# Designing a Helical Binder for a Mixed Greasy and Charged Surface

How does a small protein hold a surface where oily patches sit right beside charged groups? The oily parts call for snug, water-excluding side chains, while each charge nearby calls for a partner of opposite charge or a polar group that can hydrogen-bond. A side chain that suits one neighbour may offend the next.

The target is a tetratricopeptide repeat protein from Planctomycetaceae, and the sequence shown may be one domain of it. Such repeats are pairs of helices that often serve as docking surfaces for other proteins.

Target sequence: MVFLPASRPKRYLTAAEGYLILEMPDQALRELSRISAADRDSEKYYRLLGQAQQLATHYQEALDAYQHAYDKDSENLTTLMGMAWCFKRTDQLPAAISIMEEAYQHHADEPIVLYNLSCYFTLAGDKNKALSWLGRSLRMEPGLTKLIQDEPDFDSLRSDKDFRFVVESAENKTSQNT

The binder is a 78-residue minibinder.

Starting binder sequence: MSEEEAKKELKKVLKGLERGISLGEAVEEIIDIVEESENPKEVLEELLKEVRSSPAKDTKEFKKIEKFVKFLLKLAEE

Backbone model:
Amino acid sequence: MVFLPASRPKRYLTAAEGYLILEMPDQALRELSRISAADRDSEKYYRLLGQAQQLATHYQEALDAYQHAYDKDSENLTTLMGMAWCFKRTDQLPAAISIMEEAYQHHADEPIVLYNLSCYFTLAGDKNKALSWLGRSLRMEPGLTKLIQDEPDFDSLRSDKDFRFVVESAENKTSQNT
Amino acid sequence: MSEEEAKKELKKVLKGLERGISLGEAVEEIIDIVEESENPKEVLEELLKEVRSSPAKDTKEFKKIEKFVKFLLKLAEE
């Protein structure tokens, strides 16, 4: 049985997740609102609510939802990365770094985690940590250089010679491997 | 709803999407039809084929619907 009658939370969670895949946060929020209060006490409900609020740029509401999801599963990468983004957007950069360092402890094999740490340390003005994390992430996955071009978090380092060397070294490996 | 009835209704949804119904309307109709279907996996597999064979397959809306149908198909395979 894939789907249930309209009064059941599984249908609304499925629809909300679909709307998030489509980048339609208002529709996702509408579906989540159809879940009765009695059925809202789940990790998935709060994680999807956090994602929808984040995509709608409601960062404090997203943090509130993600906190509930985190309390039920403190290792979920989507939740951790979403919390870090929302902390950044609400001027709480130390909290964003702290949660991403926690994400690294559980997901050290995910290059995007190291990449995000490099972004947050750049914003914090810690060039040495930023470049260390960036270099490691690019050695794991050189294709991440495609993200750097349009990432405003790196703007303060664009003219830095060490930054350019790290990025260019990864781009050269991509070129040699094709 | 029989498998054949569901497939017919889903083709109407795709034609509507080609003619400008919103992506949100299409998603809601797909969910409703699949929920009423006796064979949701087979219905979704046919819908995926229809999306991929549409003249509109390369539009933003159809690429998004393809992602959505694949998501539903993954759920149906549980």
């Amino acid at each position: 049985m894939v789907f249930l009658p309209a009064s059941r939370p599984k249908r609304y969670l499925t629809a909300a997740e679909g709307y998030l895949i489509l980048e339609m946060p208002d529709q996702a929020l509408r579906e989540l609102s159809r879940i009765s209060a009695a059925d809202r006490d789940s990790e998935k409900y709060y994680r999807l609510l956090g994602q929808a609020q984040q995509l709608a740029t409601h960062y404090q509401e997203a943090l509130d939802a993600y906190q509930h999801a985190y309390d039920k599963d403190s290792e979920n990468l989507t939740t951790l990365m979403g919390m870090a983004w929302c902390f950044k957007r609400t001027d709480q950069l130390p909290a964003a770094i702290s949660i991403m360092e926690e994400a690294y402890q559980h997901h050290a094999d995910e290059p995007i985690v190291l990449y995000n740490l490099s972004c947050y340390f750049t914003l914090a003005g810690d060039k040495n940590k930023a470049l260390s994390w960036l270099g490691r992430s690019l050695r794991m996955e050189p294709g991440l250089t495609k993200l750097i071009q349009d990432e405003p978090d790196f703007d303060s380092l664009r003219s830095d010679k060490d930054f350019r060397f790290v990025v260019e070294s990864a781009e050269n490996k991509t070129s040699q491997n094709t | 709803m029989s498998e054949e009835e569901a497939k017919k209704e889903l083709k109407k949804v795709l034609k509507g999407l080609e003619r400008g119904i919103s992506l949100g309307e299409a998603v809601e109709e797909i969910i409703d039809i699949v929920e009423e279907s006796e064979n949701p996996k087979e219905v979704l597999e046919e819908l995926l084929k229809e999306v991929r064979s549409s003249p509109a397959k390369d539009t933003k809306e159809f690429k998004k619907i393809e992602k959505f149908v694949k998501f539903l198909l993954k759920l149906a395979e549980e």

Structures and outcomes alike are computed; no change in binding has been checked by measurement.

The binder uses two helices. From helix 2, Leu23, Val27, Ile31 and Glu35 face the target; from helix 4, Lys64, Phe68 and Phe71 do. On the target, Ala15, Gly18, Ile21 and Leu22 offer greasy or tight-fitting surface, while Arg8, Arg11, Arg30 and Glu31 bring charge. Each trial alters the best design so far, and its replacements are kept only if binding is predicted to improve.

## 1. I31L

Briefly: I31L and binding? The prediction is that it improves it, so Leu31 is carried forward. Position 31 is on the binder's helix 2, where Ile31 rests against the target's Ala15. Leu31 makes the same contact, and elsewhere the binder's Leu75 loses its touch on target Thr14. These contacts do not explain the gain. Both side chains are greasy and equal in size, so the difference may lie in shape.

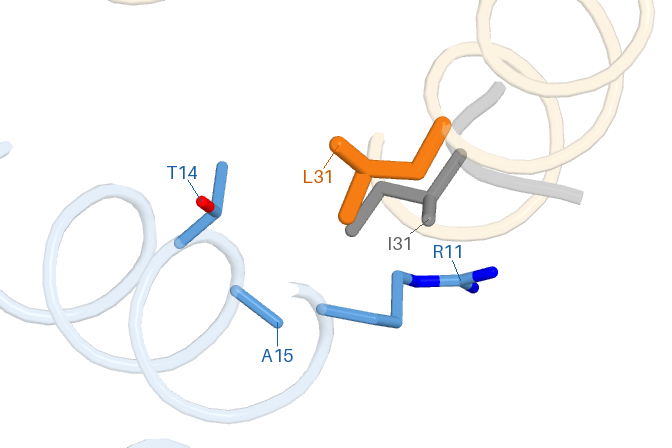
Close-up of I31L near target residues Arg11, Thr14 and Ala15, with the old side chain in gray, the new one in orange and the target in blue. Only one of the repeated predictions is pictured each time, with dashes for its possible hydrogen bonds; the text counts only contacts that most of the models share.

## 2. F71V

Does F71V leave binding intact? No, it is predicted to impair it badly, and Phe71 stays. This helix 4 residue lies against four target residues: Thr14, Glu17, Gly18 and Ile21. With Val71, the model finds no placement it can trust, so there are no new contacts to read. Valine is greasy too, but much smaller, and probably cannot cover the same area.

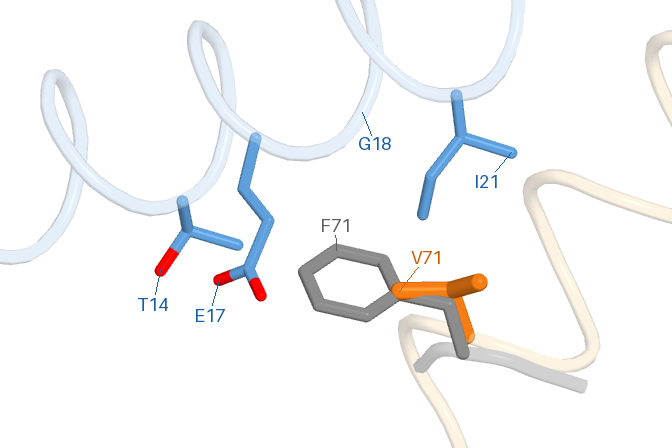
Close-up of F71V near target residues Thr14, Glu17, Gly18 and Ile21.

## 3. F68K

Could F68K cost the binder some of its grip on the target? Yes, the grip is expected to loosen greatly, and Phe68 is retained. One helical turn before Phe71, Phe68 sits against the target's Gly18. Once it becomes Lys68, the predicted complex is too uncertain to interpret. A likely reason is that lysine swaps a greasy ring for a charged, flexible chain where the target offers no charge in return.

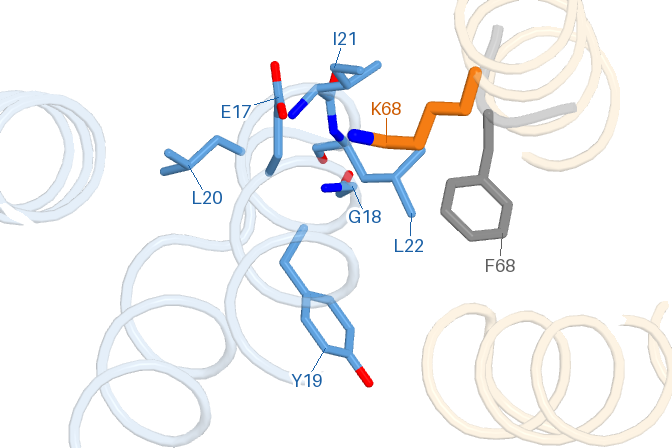
Close-up of F68K, with the variant laid onto the earlier design's pose, near target residues Glu17 to Leu22.

## 4. V27L/E35R

Briefly: V27L/E35R and binding? Modelled together, the two replacements impair it severely, and neither is kept. Both positions are on helix 2. Val27 packs against the target's Tyr19, and Glu35 forms salt bridges with the target's Arg8 and Arg11. No reliable arrangement emerges for Leu27 or Arg35. Placing an arginine opposite two arginines plausibly turns attraction into repulsion, but the pair was tried as one, so the share owed to V27L is unknown.

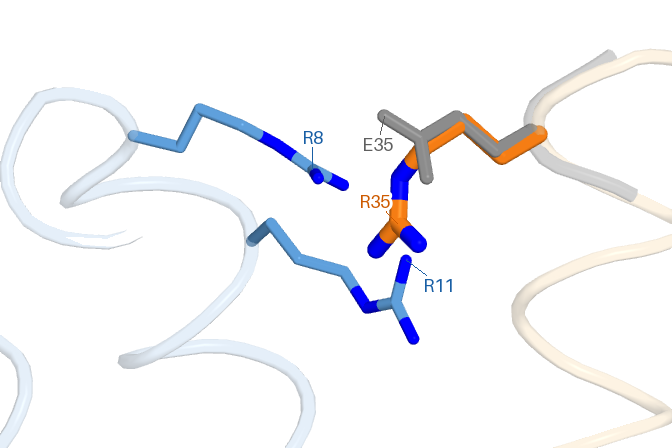
Close-up of E35R, with the variant laid onto the earlier design's pose, near target residues Arg8 and Arg11.

## 5. L23Y

Does L23Y leave binding intact? No, the computed effect is a large loss, and Leu23 remains. Near the start of the helix 2 contact surface, Leu23 nestles against the target's Leu22 and Met24. The model cannot dock the Tyr23 version with confidence. Tyrosine is bulkier and carries a polar hydroxyl, so it may simply not fit between these greasy neighbours.

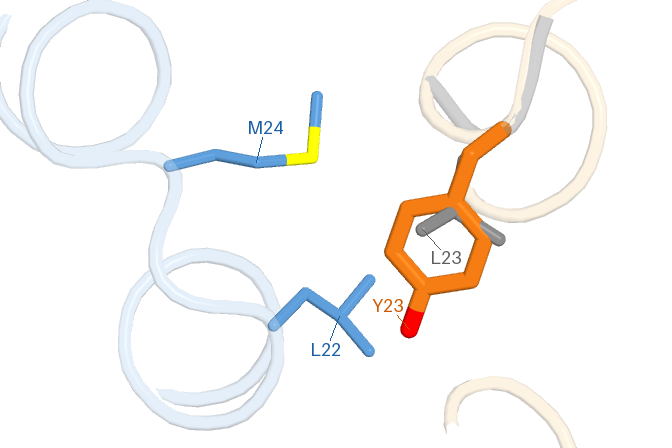
Close-up of L23Y, with the variant laid onto the earlier design's pose, near target residues Leu22 and Met24.

## 6. L31F/E35Q

Could L31F/E35Q cost the binder some of its grip on the target? Yes, the grip is predicted to loosen, and both replacements are dropped. Phe31 keeps Leu31's contact with target Ala15 and adds Leu4. Gln35 gives up Glu35's salt bridges to Arg8 and Arg11, and instead hydrogen-bonds to the backbone of Leu4 and packs against it. The binder's Asp32 also loses its salt bridge with Arg11. Lost charge pairing is a reasonable suspect, though the trial cannot separate the two replacements.

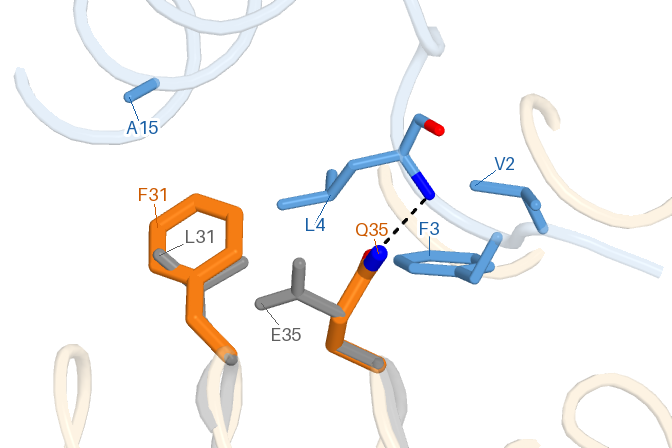
Close-up of L31F and E35Q, with the old binder laid onto the new pose, near target residues Val2, Phe3, Leu4 and Ala15.

## 7. E28Q

Briefly: E28Q and binding? The model says it improves it, and by a wide margin, so Gln28 joins the best design so far. In the middle of helix 2, Glu28 forms a salt bridge with the target's Arg11 but also sits close to Glu31, a like charge. Gln28 hydrogen-bonds to Arg11, Tyr19 and Glu31. The probable benefit is that a neutral, polar side chain escapes the repulsion and can still bond with all three.

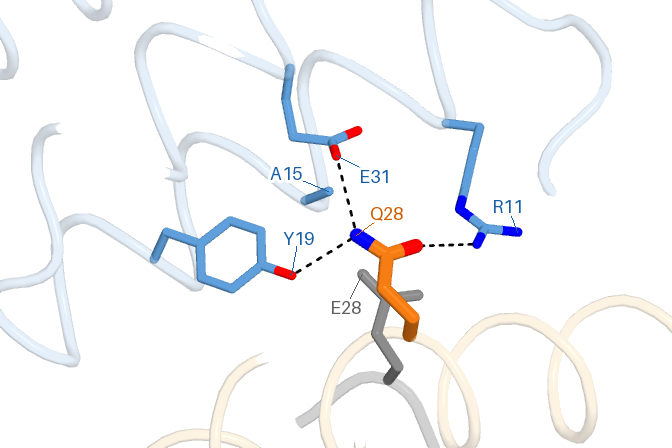
Close-up of E28Q near target residues Arg11, Ala15, Tyr19 and Glu31.

## 8. A76L

Does A76L leave binding intact? Yes, it is essentially untouched by the model's reckoning, and Ala76 stays. This residue lies near the end of helix 4, and neither Ala76 nor the larger Leu76 holds a lasting contact with the target. With nothing made or broken there, a neutral result is unsurprising.

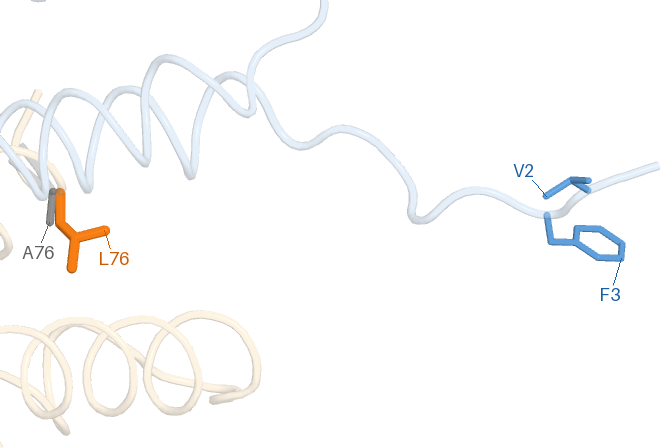
Close-up of A76L near target residues Val2 and Phe3.

## 9. F68N

Could F68N cost the binder some of its grip on the target? Yes, the predicted loss is large, and Phe68 stays once more. In the current design it covers the target's Gly18 and Leu22. Asn68 still reaches Leu22 but no longer touches Gly18. Asparagine is small and polar, so it probably makes a poor replacement for a broad greasy ring here.

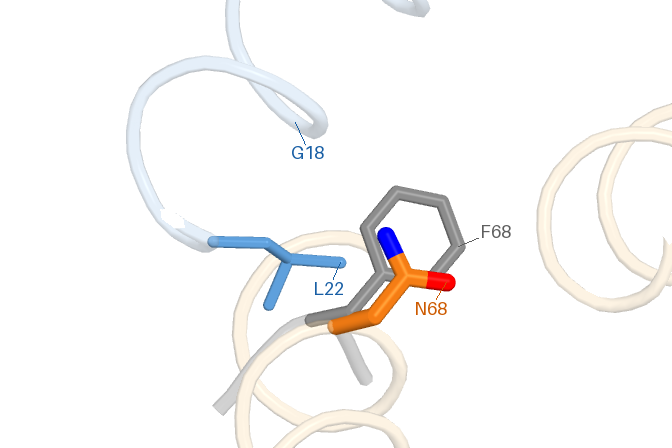
Close-up of F68N near target residues Gly18 and Leu22.

## 10. K67L

Briefly: K67L and binding? No real effect is predicted, and Lys67 is left in place. On helix 4, Lys67 only grazes the target's Ile21, and Leu67 does the same. Greasier chemistry seems to gain little where the contact is so slight.

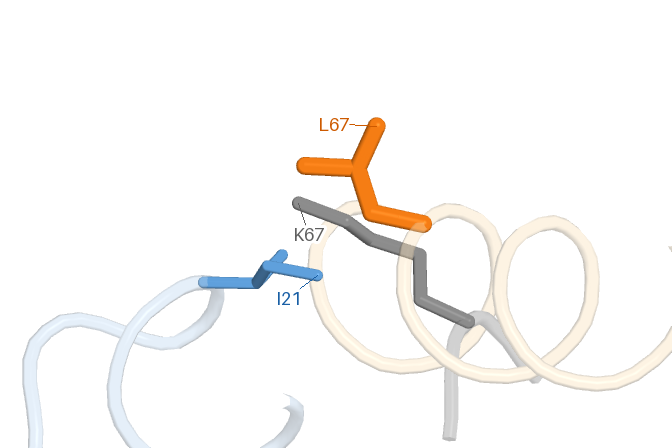
Close-up of K67L near target residue Ile21.

## 11. L72F

Does L72F leave binding intact? No, it is predicted to impair it heavily, and Leu72 is kept. Next to Phe71 on helix 4, Leu72 has only a light touch on the target's Thr14. With Phe72, the model loses its certainty about how the partners meet. So faint a contact does not explain so large a loss; the extra bulk of phenylalanine is one possible cause.

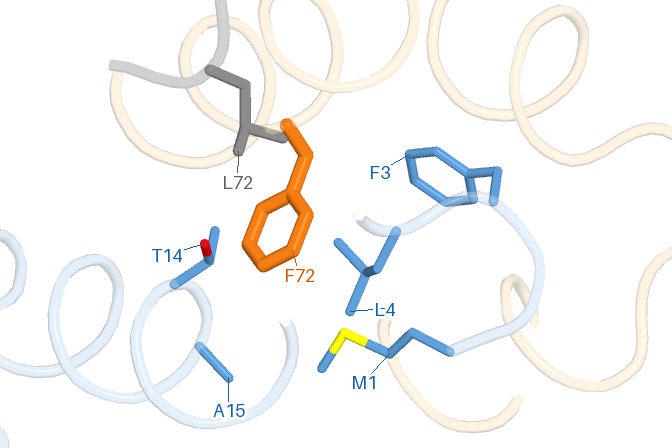
Close-up of L72F near target residues Met1, Phe3, Leu4, Thr14 and Ala15.

## 12. Q28D

Could Q28D cost the binder some of its grip on the target? Yes, the grip is computed to weaken, and Gln28 holds its place. Gln28's hydrogen bonds to the target's Tyr19 and Glu31 disappear. Asp28 keeps a link to Arg11 only through its backbone, and its negative charge lies near Glu31. As with Glu28 earlier, like charges facing each other are the likely drawback.

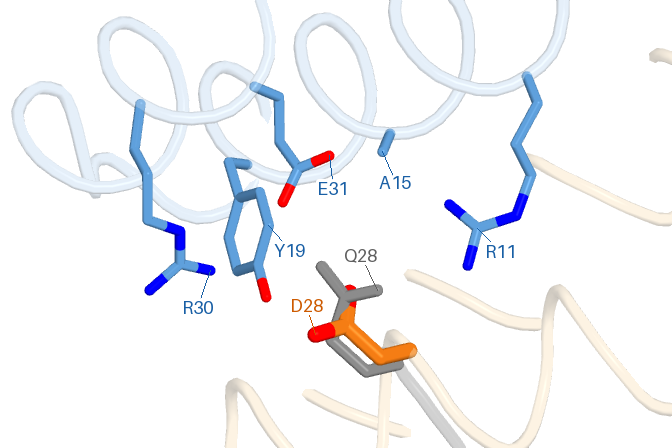
Close-up of Q28D near target residues Arg11, Ala15, Tyr19, Arg30 and Glu31.

## 13. G24E/K60E

Briefly: G24E/K60E and binding? Together they are predicted to improve it, and both are carried forward. On helix 2, Gly24 offers only a backbone hydrogen bond to the target's Tyr19. Glu24 keeps that bond, packs against Tyr19 and Gln27, and forms a salt bridge with Arg30. Position 60, on helix 4, has no steady contact with the target before or after. The new contacts at 24 offer a plausible reason for the gain, but no variant isolates either replacement.

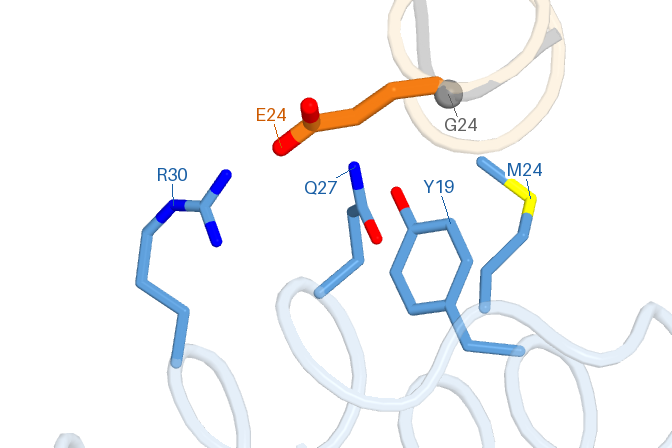
Close-up of G24E near target residues Tyr19, Met24, Gln27 and Arg30.

## 14. L23A

Does L23A leave binding intact? Yes, binding is expected to stay about the same, and Leu23 remains. The small Ala23 loses Leu23's contacts with the target's Leu22 and Met24. Meanwhile the binder's Lys67 gains a contact with Leu22, which may make up for part of the loss. Taken with L23Y, this suggests that the position tolerates a smaller side chain better than a bulky aromatic one.

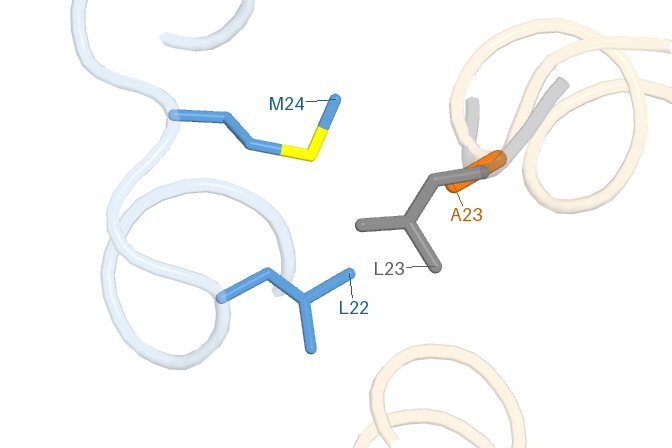
Close-up of L23A near target residues Leu22 and Met24.

## 15. E24I/E35H

Could E24I/E35H cost the binder some of its grip on the target? Yes, a large loss is predicted, and both glutamates stay. Ile24 packs against Met24 and Gln27 of the target but gives up the bonds to Tyr19 and Arg30. His35 merely brushes Arg8, where Glu35 forms salt bridges with Arg8 and Arg11. Binder Leu23 also lets go of Leu22 and Met24. Losing negative charge opposite arginines probably hurts, but how much each replacement contributes is unresolved.

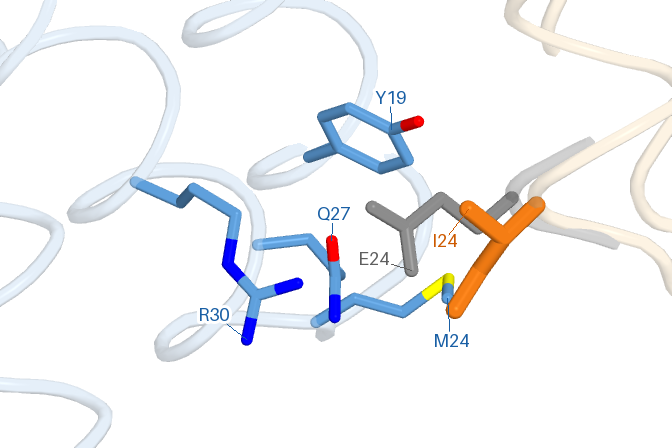
Close-up of E24I near target residues Tyr19, Met24, Gln27 and Arg30.

## 16. K64M

Briefly: K64M and binding? The model sees no meaningful effect, and Lys64 is kept. From helix 4, Lys64 lies along the target's Leu22, and Met64 does likewise. Both have long, flexible chains, which may be all this contact needs.

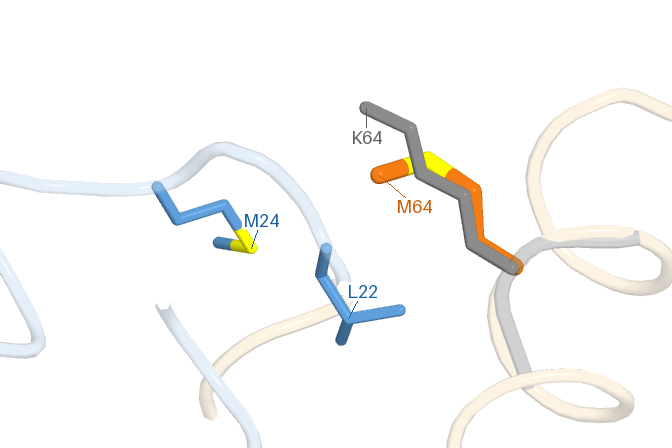
Close-up of K64M near target residues Leu22 and Met24.

## 17. L31N

Does L31N leave binding intact? No, it is predicted to impair it severely, and Leu31 stays. Leu31 packs against the target's Arg11 and Ala15; Asn31 only skims Tyr19. The whole pose shifts: Glu24 trades its contacts with Tyr19 for ones with Met24 and Gln27, and Gln28 loses its bond to Arg11. A polar side chain is probably a poor match for the greasy contact at Ala15.

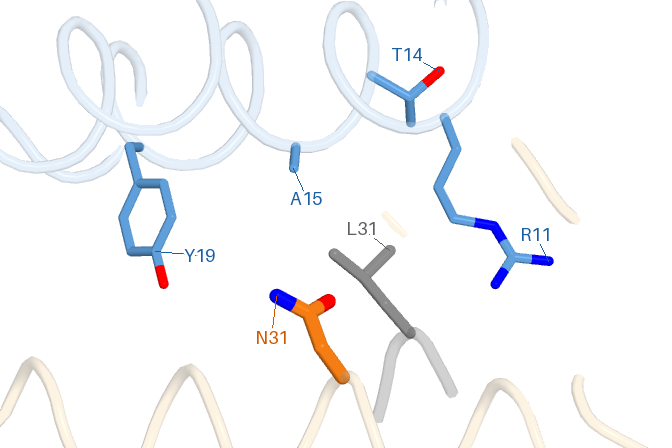
Close-up of L31N near target residues Arg11, Thr14, Ala15 and Tyr19.

## The best design overall

The overall best is the design from trial 13, which carries I31L, E28Q, G24E and K60E. It is predicted to bind far better than the starting design.

Final binder sequence: MSEEEAKKELKKVLKGLERGISLEEAVQEILDIVEESENPKEVLEELLKEVRSSPAKDTEEFKKIEKFVKFLLKLAEE

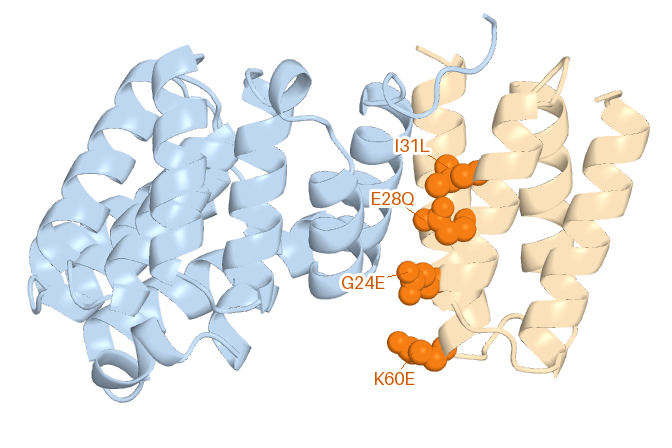
The whole final complex, with the target in pale blue, the binder in pale orange and the side chains that differ from the start as orange spheres.

## What this target wants from a binder

The predictions favor a greasy core on two helices, framed by well-placed polar and charged groups. On helix 4, positions 68 and 71 carry much of the interface and favor phenylalanine: lysine and asparagine fail at 68, and the smaller valine fails at 71. On helix 2, position 31 favors leucine, with isoleucine weaker and asparagine far worse.

Position 28 favors neutral, hydrogen-bonding glutamine; avoid acids there, close to the target's Glu31. Opposite the arginines, negative charge looks useful: glutamate at 35 faces Arg8 and Arg11, and at 24 it reaches Arg30. Both lessons remain tentative, because every replacement at these two positions was tried alongside another.

Some positions are more forgiving. Alanine serves about as well as leucine at 23, but tyrosine does not. Lysine can give way to methionine at 64 or leucine at 67 with little predicted change, and position 76 accepts leucine. Light contact is no guarantee of freedom, though: phenylalanine at 72 is predicted to be costly.